The starting design is a 69-residue minibinder that rests its third helix and the preceding loop against a mostly helical patch of its target, an AbiEii/AbiGii toxin family nucleotidyl transferase from an unclassified Lentisphaerota organism.

Target sequence: MNKVLIGGRALVALGSARNTLDIDYLVDDKSTSEMFIRKNGEDYCNANGSKFFKEIYDIEKDRQIASAQSLLELKAYGWVQHSLNGNWKKVTDYEYDIKFLVQNHNVRKLDIVQKYLSKSEFEEVTKFINNIKI

Starting binder: MVLRSFSREELREIYELAKEIIESKDPVAVAKKLQKRFGIGSSDVSESIAASPARLWAERLLREAKELL

The two are predicted to dock like this:
């Protein structure tokens, strides 16, 4: 089963200055329906537990590191989730990561995550992204 | 869920404060008041809150408080 590097370590590989000790992967683990798996000090986003993760996995499954576009989709999703939960430190970290991608990797449009957000959720995250200065 | 632990009177106050955040009456100031008074959201009071995340947070709180009331 291929695992695709995502999250902060993927962003470091793309040149981000924000360091992290977390190692995050996107997988399609058919043995469980859990969306999130923690195993051996690593975190897994499981396509078998989320239609959103499945759609991203199907695009990225042949890569070792997720593309900047898919990283943007994943970070936008997480920005919404952390906002909904009041996790303000995570929101700030995700805003930094989204700004990095927009400013350094020529991505801005969200093509996939819209289907998995409410109208107001999508409007707020696209407002944030579209206000980022190059 | 944190909201289940609040009294009905507390849930009504959370509902009204969440509604105030959504209606754009200085959403950051109201969000800080709600967080401080009820201890919901991040426990680190030094962290900044921005208007868009605060509105999303408030939308969730409003829905959950309404379901419990």
């Amino acid at each position: 089963m291929n695992k695709v590097l995502i999250g902060g370590r993927a962003l470091v590989a793309l040149g981000s200055a924000r360091n992290t000790l977390d190692i995050d992967y996107l997988v399609d683990d058919k043995s469980t329906s859990e969306m999130f798996i923690r195993k051996n000090g690593e975190d897994y986003c499981n396509a078998n537990g989320s239609k959103f993760f499945k759609e991203i996995y199907d695009i990225e499954k042949d890569r070792q590191i997720a593309s900047a576009q898919s990283l943007l989709e994943l970070k936008a999703y997480g920005w919404v989730q952390h906002s909904l939960n009041g996790n303000w430190k995570k929101v700030t970290d995700y805003e930094y990561d989204i700004k990095f991608l927009v400013q350094n990797h020529n991505v801005r449009k969200l093509d996939i995550v819209q289907k998995y957000l409410s109208k107001s959720e999508f409007e707020e995250v696209t407002k944030f992204i579209n206000n980022i200065k190059i | 869920m944190v909201l289940r632990s609040f009294s009905r009177e507390e849930l009504r106050e959370i509902y009204e404060l969440a509604k105030e955040i959504i209606e754009s009456k200085d959403p950051v100031a109201v969000a800080k008041k709600l967080q401080k008074r009820f201890g919901i959201g991040s426990s680190d009071v030094s962290e900044s809150i921005a208007a868009s995340p605060a509105r999303l947070w408030a939308e969730r709180l409003l829905r959950e408080a309404k379901e419990l009331l």

All structures here, and all calls on whether binding rises, falls or holds, are computed rather than measured.

From helix 3, the binder's S52, P53 and L56 gather around the target's W79, while E59 and R60 hydrogen-bond to the target's S120 and N85, respectively. The binder's Q35, S42, E47, I49, P53 and W57 all meet the target's W88. Throughout, residues numbered 79 or higher are the target's, and the rest are the binder's.

The predicted verdict on P53A is greatly improved binding. Proline touches W79, S83, W88 and V91, whereas alanine keeps only W79. In exchange, V45 reaches W88, I49 reaches V91, and the A50 backbone hydrogen-bonds to E95, though E47 leaves K89. My reading is that the smaller, less constrained residue lets the loop settle against the target. This variant becomes the working design.

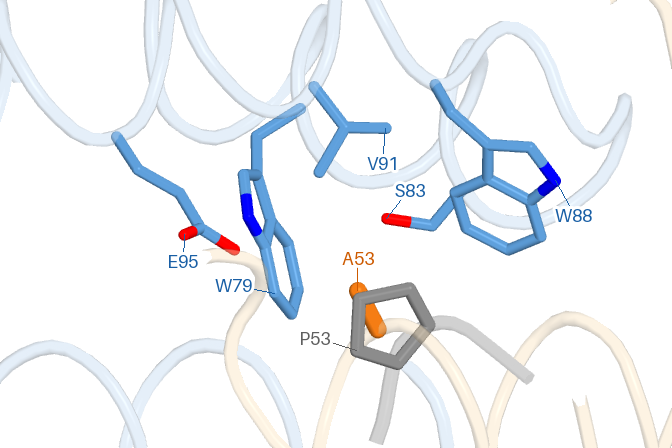
P53A near the target's W79, S83, W88, V91 and E95, with the old side chain gray, the new one orange and target residues blue. Each close-up shows one of several predicted models, with close polar atoms joined by dashes; only those that persist from model to model count as bonds in the text.

If the binder is given R55F, it is expected to bind far worse. Both side chains lie against E124, but only arginine forms a salt bridge with it. That pairing apparently outweighs any repulsion from nearby K127, so R55 stays.

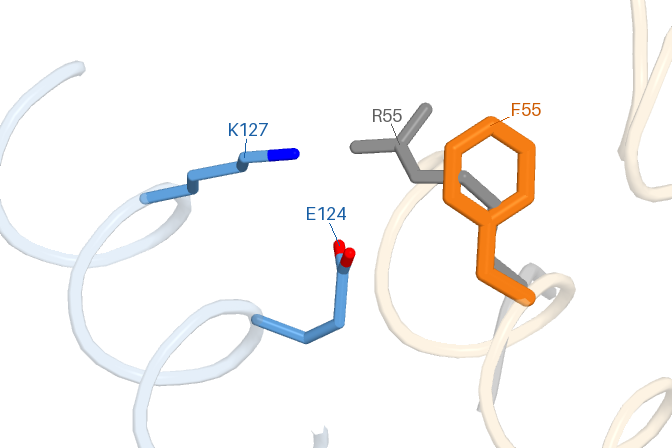
R55F beside the target's E124 and K127.

I'd call L56K a heavy loser for predicted binding. Leucine nestles among W79, V80, S83, E121 and E124, and with lysine the binder can no longer be placed reliably. Burying a charge beside W79 and V80 probably costs more than the glutamates can repay. Leucine is retained.

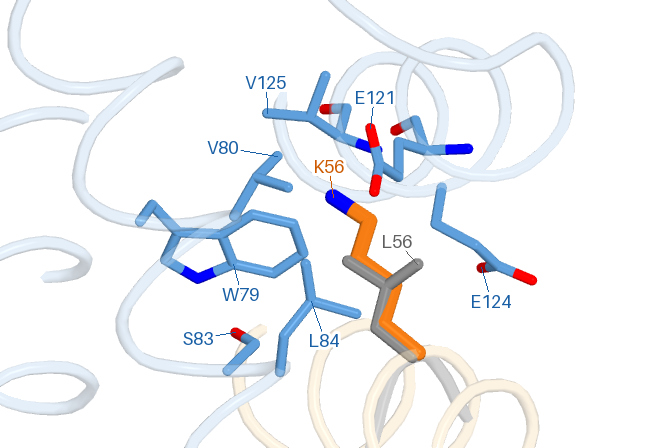
L56K, laid onto the earlier design's pose, among the target's W79, V80, S83, E121 and E124.

For S43E, A53K and A54I together, the computed verdict is sharply reduced binding. Beforehand, S43 and A54 only graze the target and A53 rests on W79; afterwards, no dependable arrangement emerges. I suspect the long, charged lysine, since alanine does so well there, but the swaps aren't separated. None is kept.

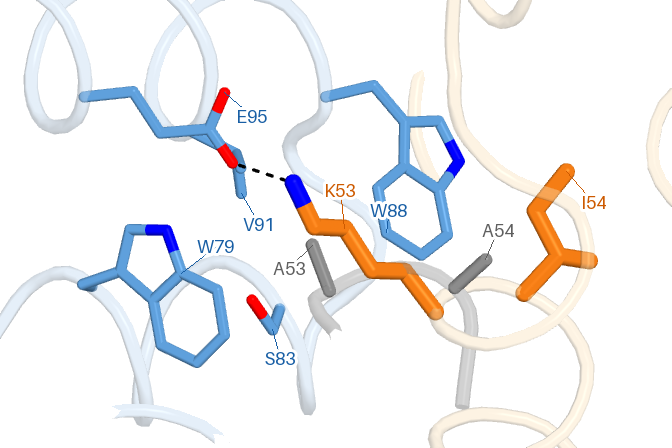
A53K and A54I facing the target's W79, S83, W88, V91 and E95.

Given A50P, the binder is predicted to hold the target much less well. Alanine touches F128 and hydrogen-bonds to E95 through its backbone. Proline leans on V91 and E95 but has no amide hydrogen to donate, which plausibly explains the loss. V45 also leaves W88 and I49 leaves V91, and new A53 contacts don't appear to compensate. The working design stands.

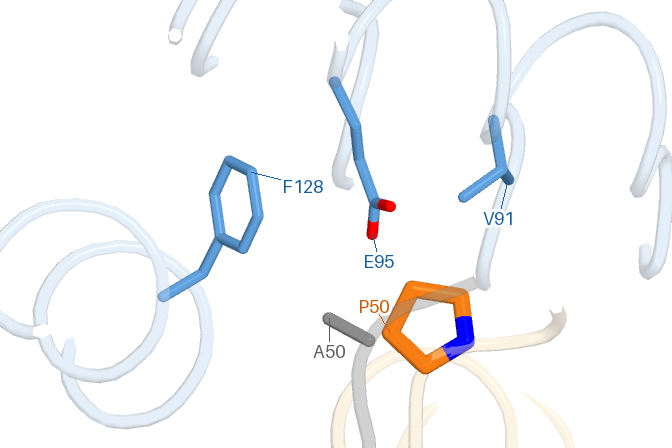
A50P with the target's V91, E95 and F128.

I'd call the combination of L17G, D44E and A50S a predicted winner. Serine preserves the backbone bond to E95 and the F128 contact, and its hydroxyl adds a bond to E95. Nearby, S48 gains a hydrogen bond to T92. Position 17 makes no lasting target contact and position 44 only brushes W88, before and after, so A50S is the likeliest contributor, though unproven. All three swaps enter the working design.

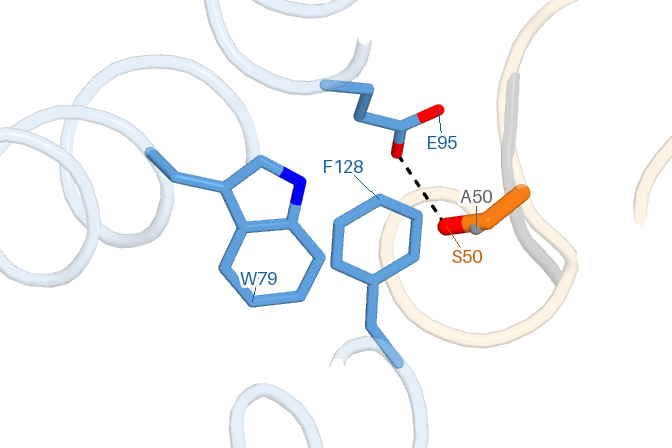
A50S with the target's W79, E95 and F128.

The modelled verdict on L56R is much weaker binding. Leucine's fit against W79, V80 and their neighbours gives way to a complex with no trustworthy geometry. As with lysine, a long cationic side chain seems unsuited to this partly greasy site, and the swap is dropped.

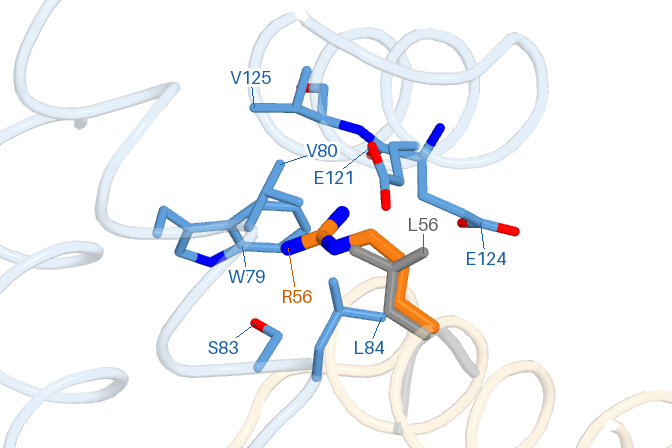
L56R, laid onto the earlier design's pose, among the target's W79, V80, S83, E121 and E124.

With E44Q, the binder is expected to bind about as before. Either residue merely skims W88, so the charge here seems unimportant. The bond from S48 to T92 disappears, suggesting that it contributes little. The working design keeps E44.

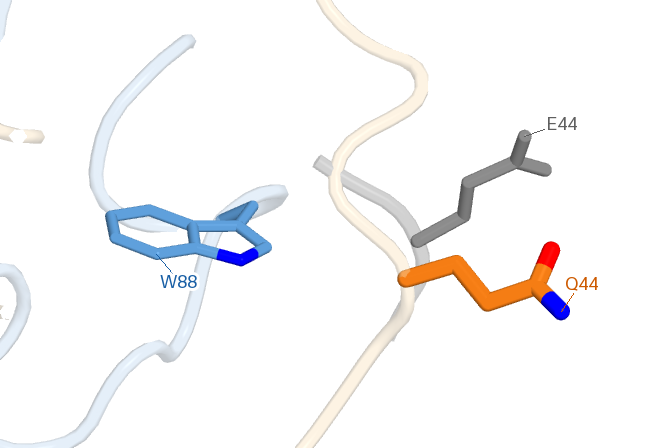
E44Q next to the target's W88.

I'd rate I49A neutral for predicted binding. Alanine still touches W88 but cannot reach V91, and S48 again lets go of T92. Isoleucine's extra bulk looks dispensable, but with nothing gained, I49 remains.

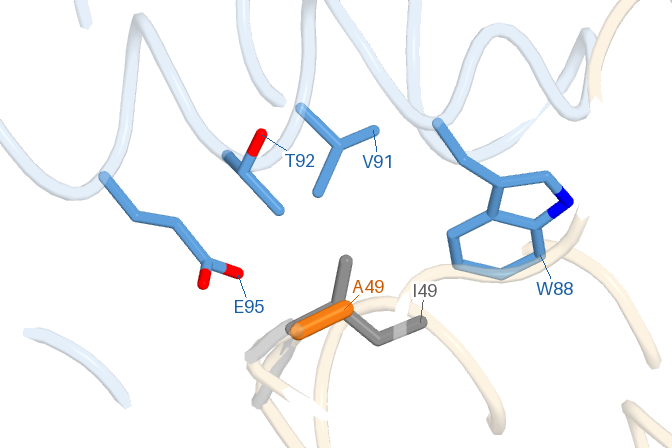
I49A near the target's W88, V91, T92 and E95.

On S42N, S52R and W57F together, the predicted verdict is far poorer binding. Asparagine gives up serine's hydrogen bonds to G86 and N87. Arginine at 52 trades hydrogen bonds with E124 for a salt bridge, but brings its charge close to K127. Phenylalanine keeps the W88 contact and adds N85 and G86. Elsewhere, Q35 engages G86 and W88, while S50 loses its side-chain bond to E95. The disturbed hydrogen bonding may be responsible, but no single swap can be blamed, and all are discarded.

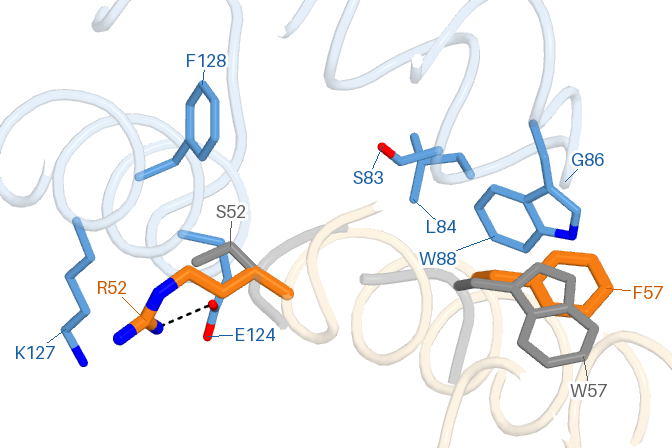
S52R and W57F with target residues including G86, W88, E124, K127 and F128.

If the binder is given S42A, its computed binding is much the same. Alanine keeps the backbone-to-backbone bond with G86 and rests on N87, losing the bonds made by the hydroxyl. Those appear to be optional, although the working design retains serine.

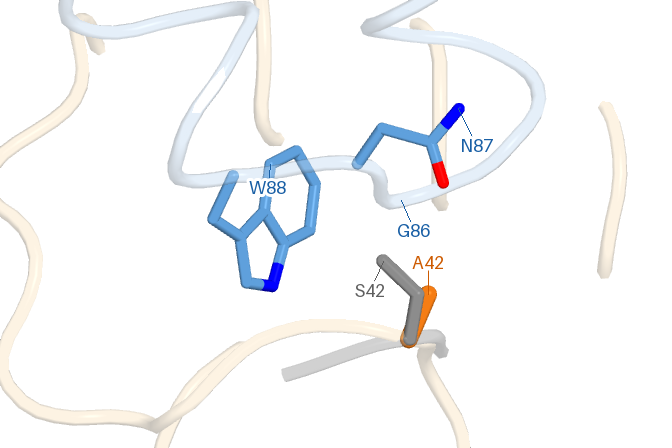
S42A beside the target's G86, N87 and W88.

I'd count S46P a winner for modelled binding. Serine hardly reaches W88 or T92, whereas the proline ring sits against W88. The gain comes even though S42 loses its bonds to G86 and S48 its bond to T92. Proline pairs well with aromatic faces and may also stiffen the loop in a useful shape. It joins the working design.

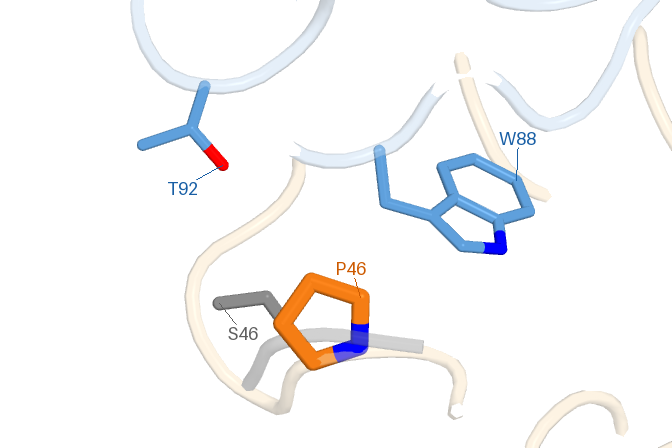
S46P with the target's W88 and T92.

The computed verdict on S52F is essentially unchanged binding. Phenylalanine still touches W79 and E124 and spreads onto K127, F128 and N131, but forfeits serine's hydrogen bonds to E124. Added surface seems to balance lost polar bonding, and S52 stays.

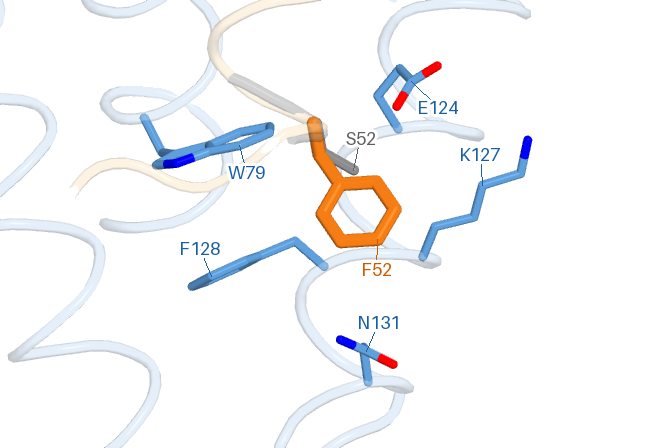
S52F among the target's W79, E124, K127, F128 and N131.

Given V45I, P46I and E59R, the binder is predicted to bind worse. Position 45 slips to the edge of W88, while isoleucine at 46 keeps that contact without proline's rigidity. Arginine at 59 removes a like-charge pairing with E124, but only touches S120 where glutamate hydrogen-bonds to it. L56 also loses L84. Any of these could contribute, and the variant is set aside.

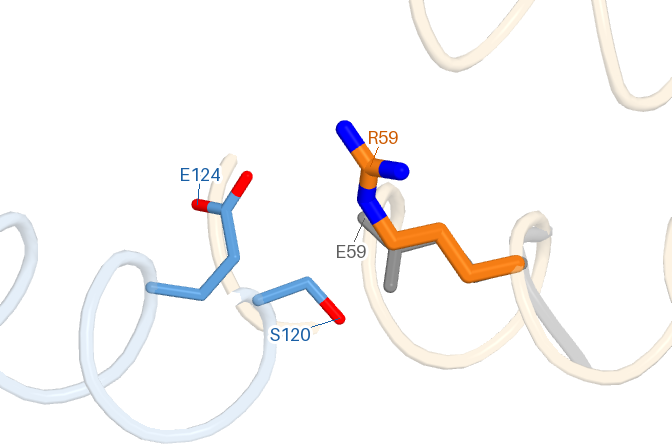
E59R near the target's S120 and E124.

I'd call L56F a loser for predicted binding, though a milder one than the charged replacements. The ring keeps most of leucine's neighbours but loses L84. Meanwhile A53 comes off W79, and both S52 and R55 loosen their hold on E124. The site apparently cares about shape as well as greasiness, with the bulkier ring perhaps nudging the helix outward. Leucine stays.

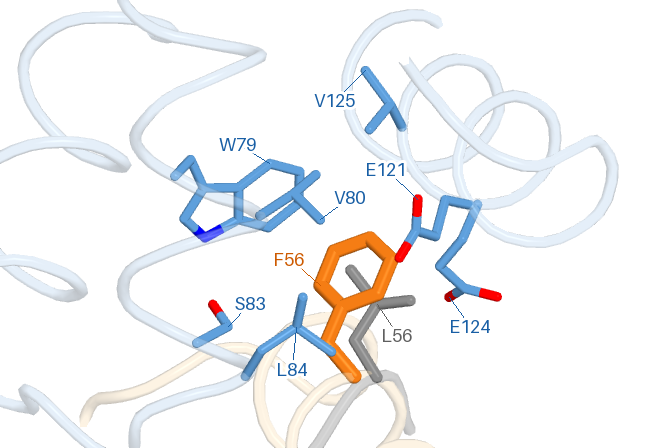
L56F among the target's W79, V80, S83, L84, E121 and E124.

For V45I alone, the verdict is no real change in predicted binding. Isoleucine lies on W88 just as valine does, and valine is kept. The earlier loss with V45I, P46I and E59R therefore probably comes from one or both of the other swaps, or from the combination.

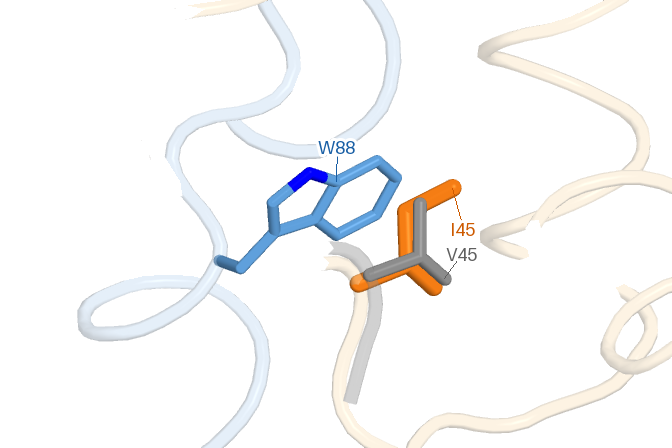
V45I next to the target's W88.

The best design overall carries L17G, D44E, S46P, A50S and P53A. It is predicted to bind far better than the start, and its interface is modelled with confidence.

Final binder: MVLRSFSREELREIYEGAKEIIESKDPVAVAKKLQKRFGIGSSEVPESISASAARLWAERLLREAKELL

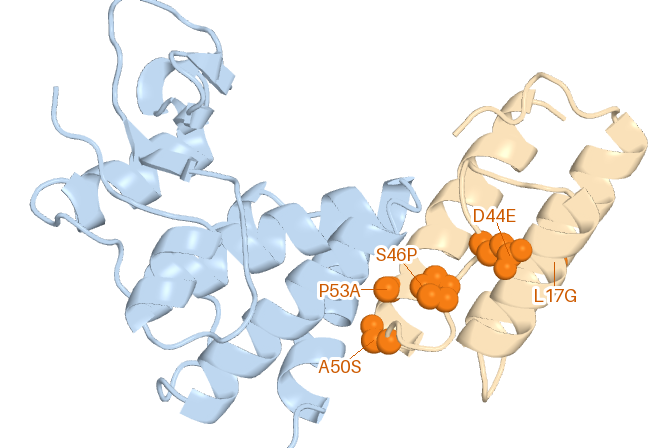
The whole final complex, with the target pale blue, the binder pale orange and the side chains that differ from the start as orange spheres.

Against this target, the predictions favor compact, nonpolar side chains around W79 and W88. On helix 3, that means leucine at 56 against W79, V80 and L84, and alanine at 53. In the loop, it means proline at 46 on W88, supported by V45, I49 and the helix's W57. The favored design also pairs with the target's acids, through arginine at 55 for E124 and a free backbone amide at 50 for E95, where a serine hydroxyl probably helps. E59 and R60 add hydrogen bonds to S120 and N85, though neither is tested alone.

Positions 42, 44, 45, 49 and 52 each tolerate the single swap tried there. What the predictions argue against is positive charge or an aromatic ring at 56, proline at 50 or 53, and trading the salt bridge at 55 for nonpolar contact alone.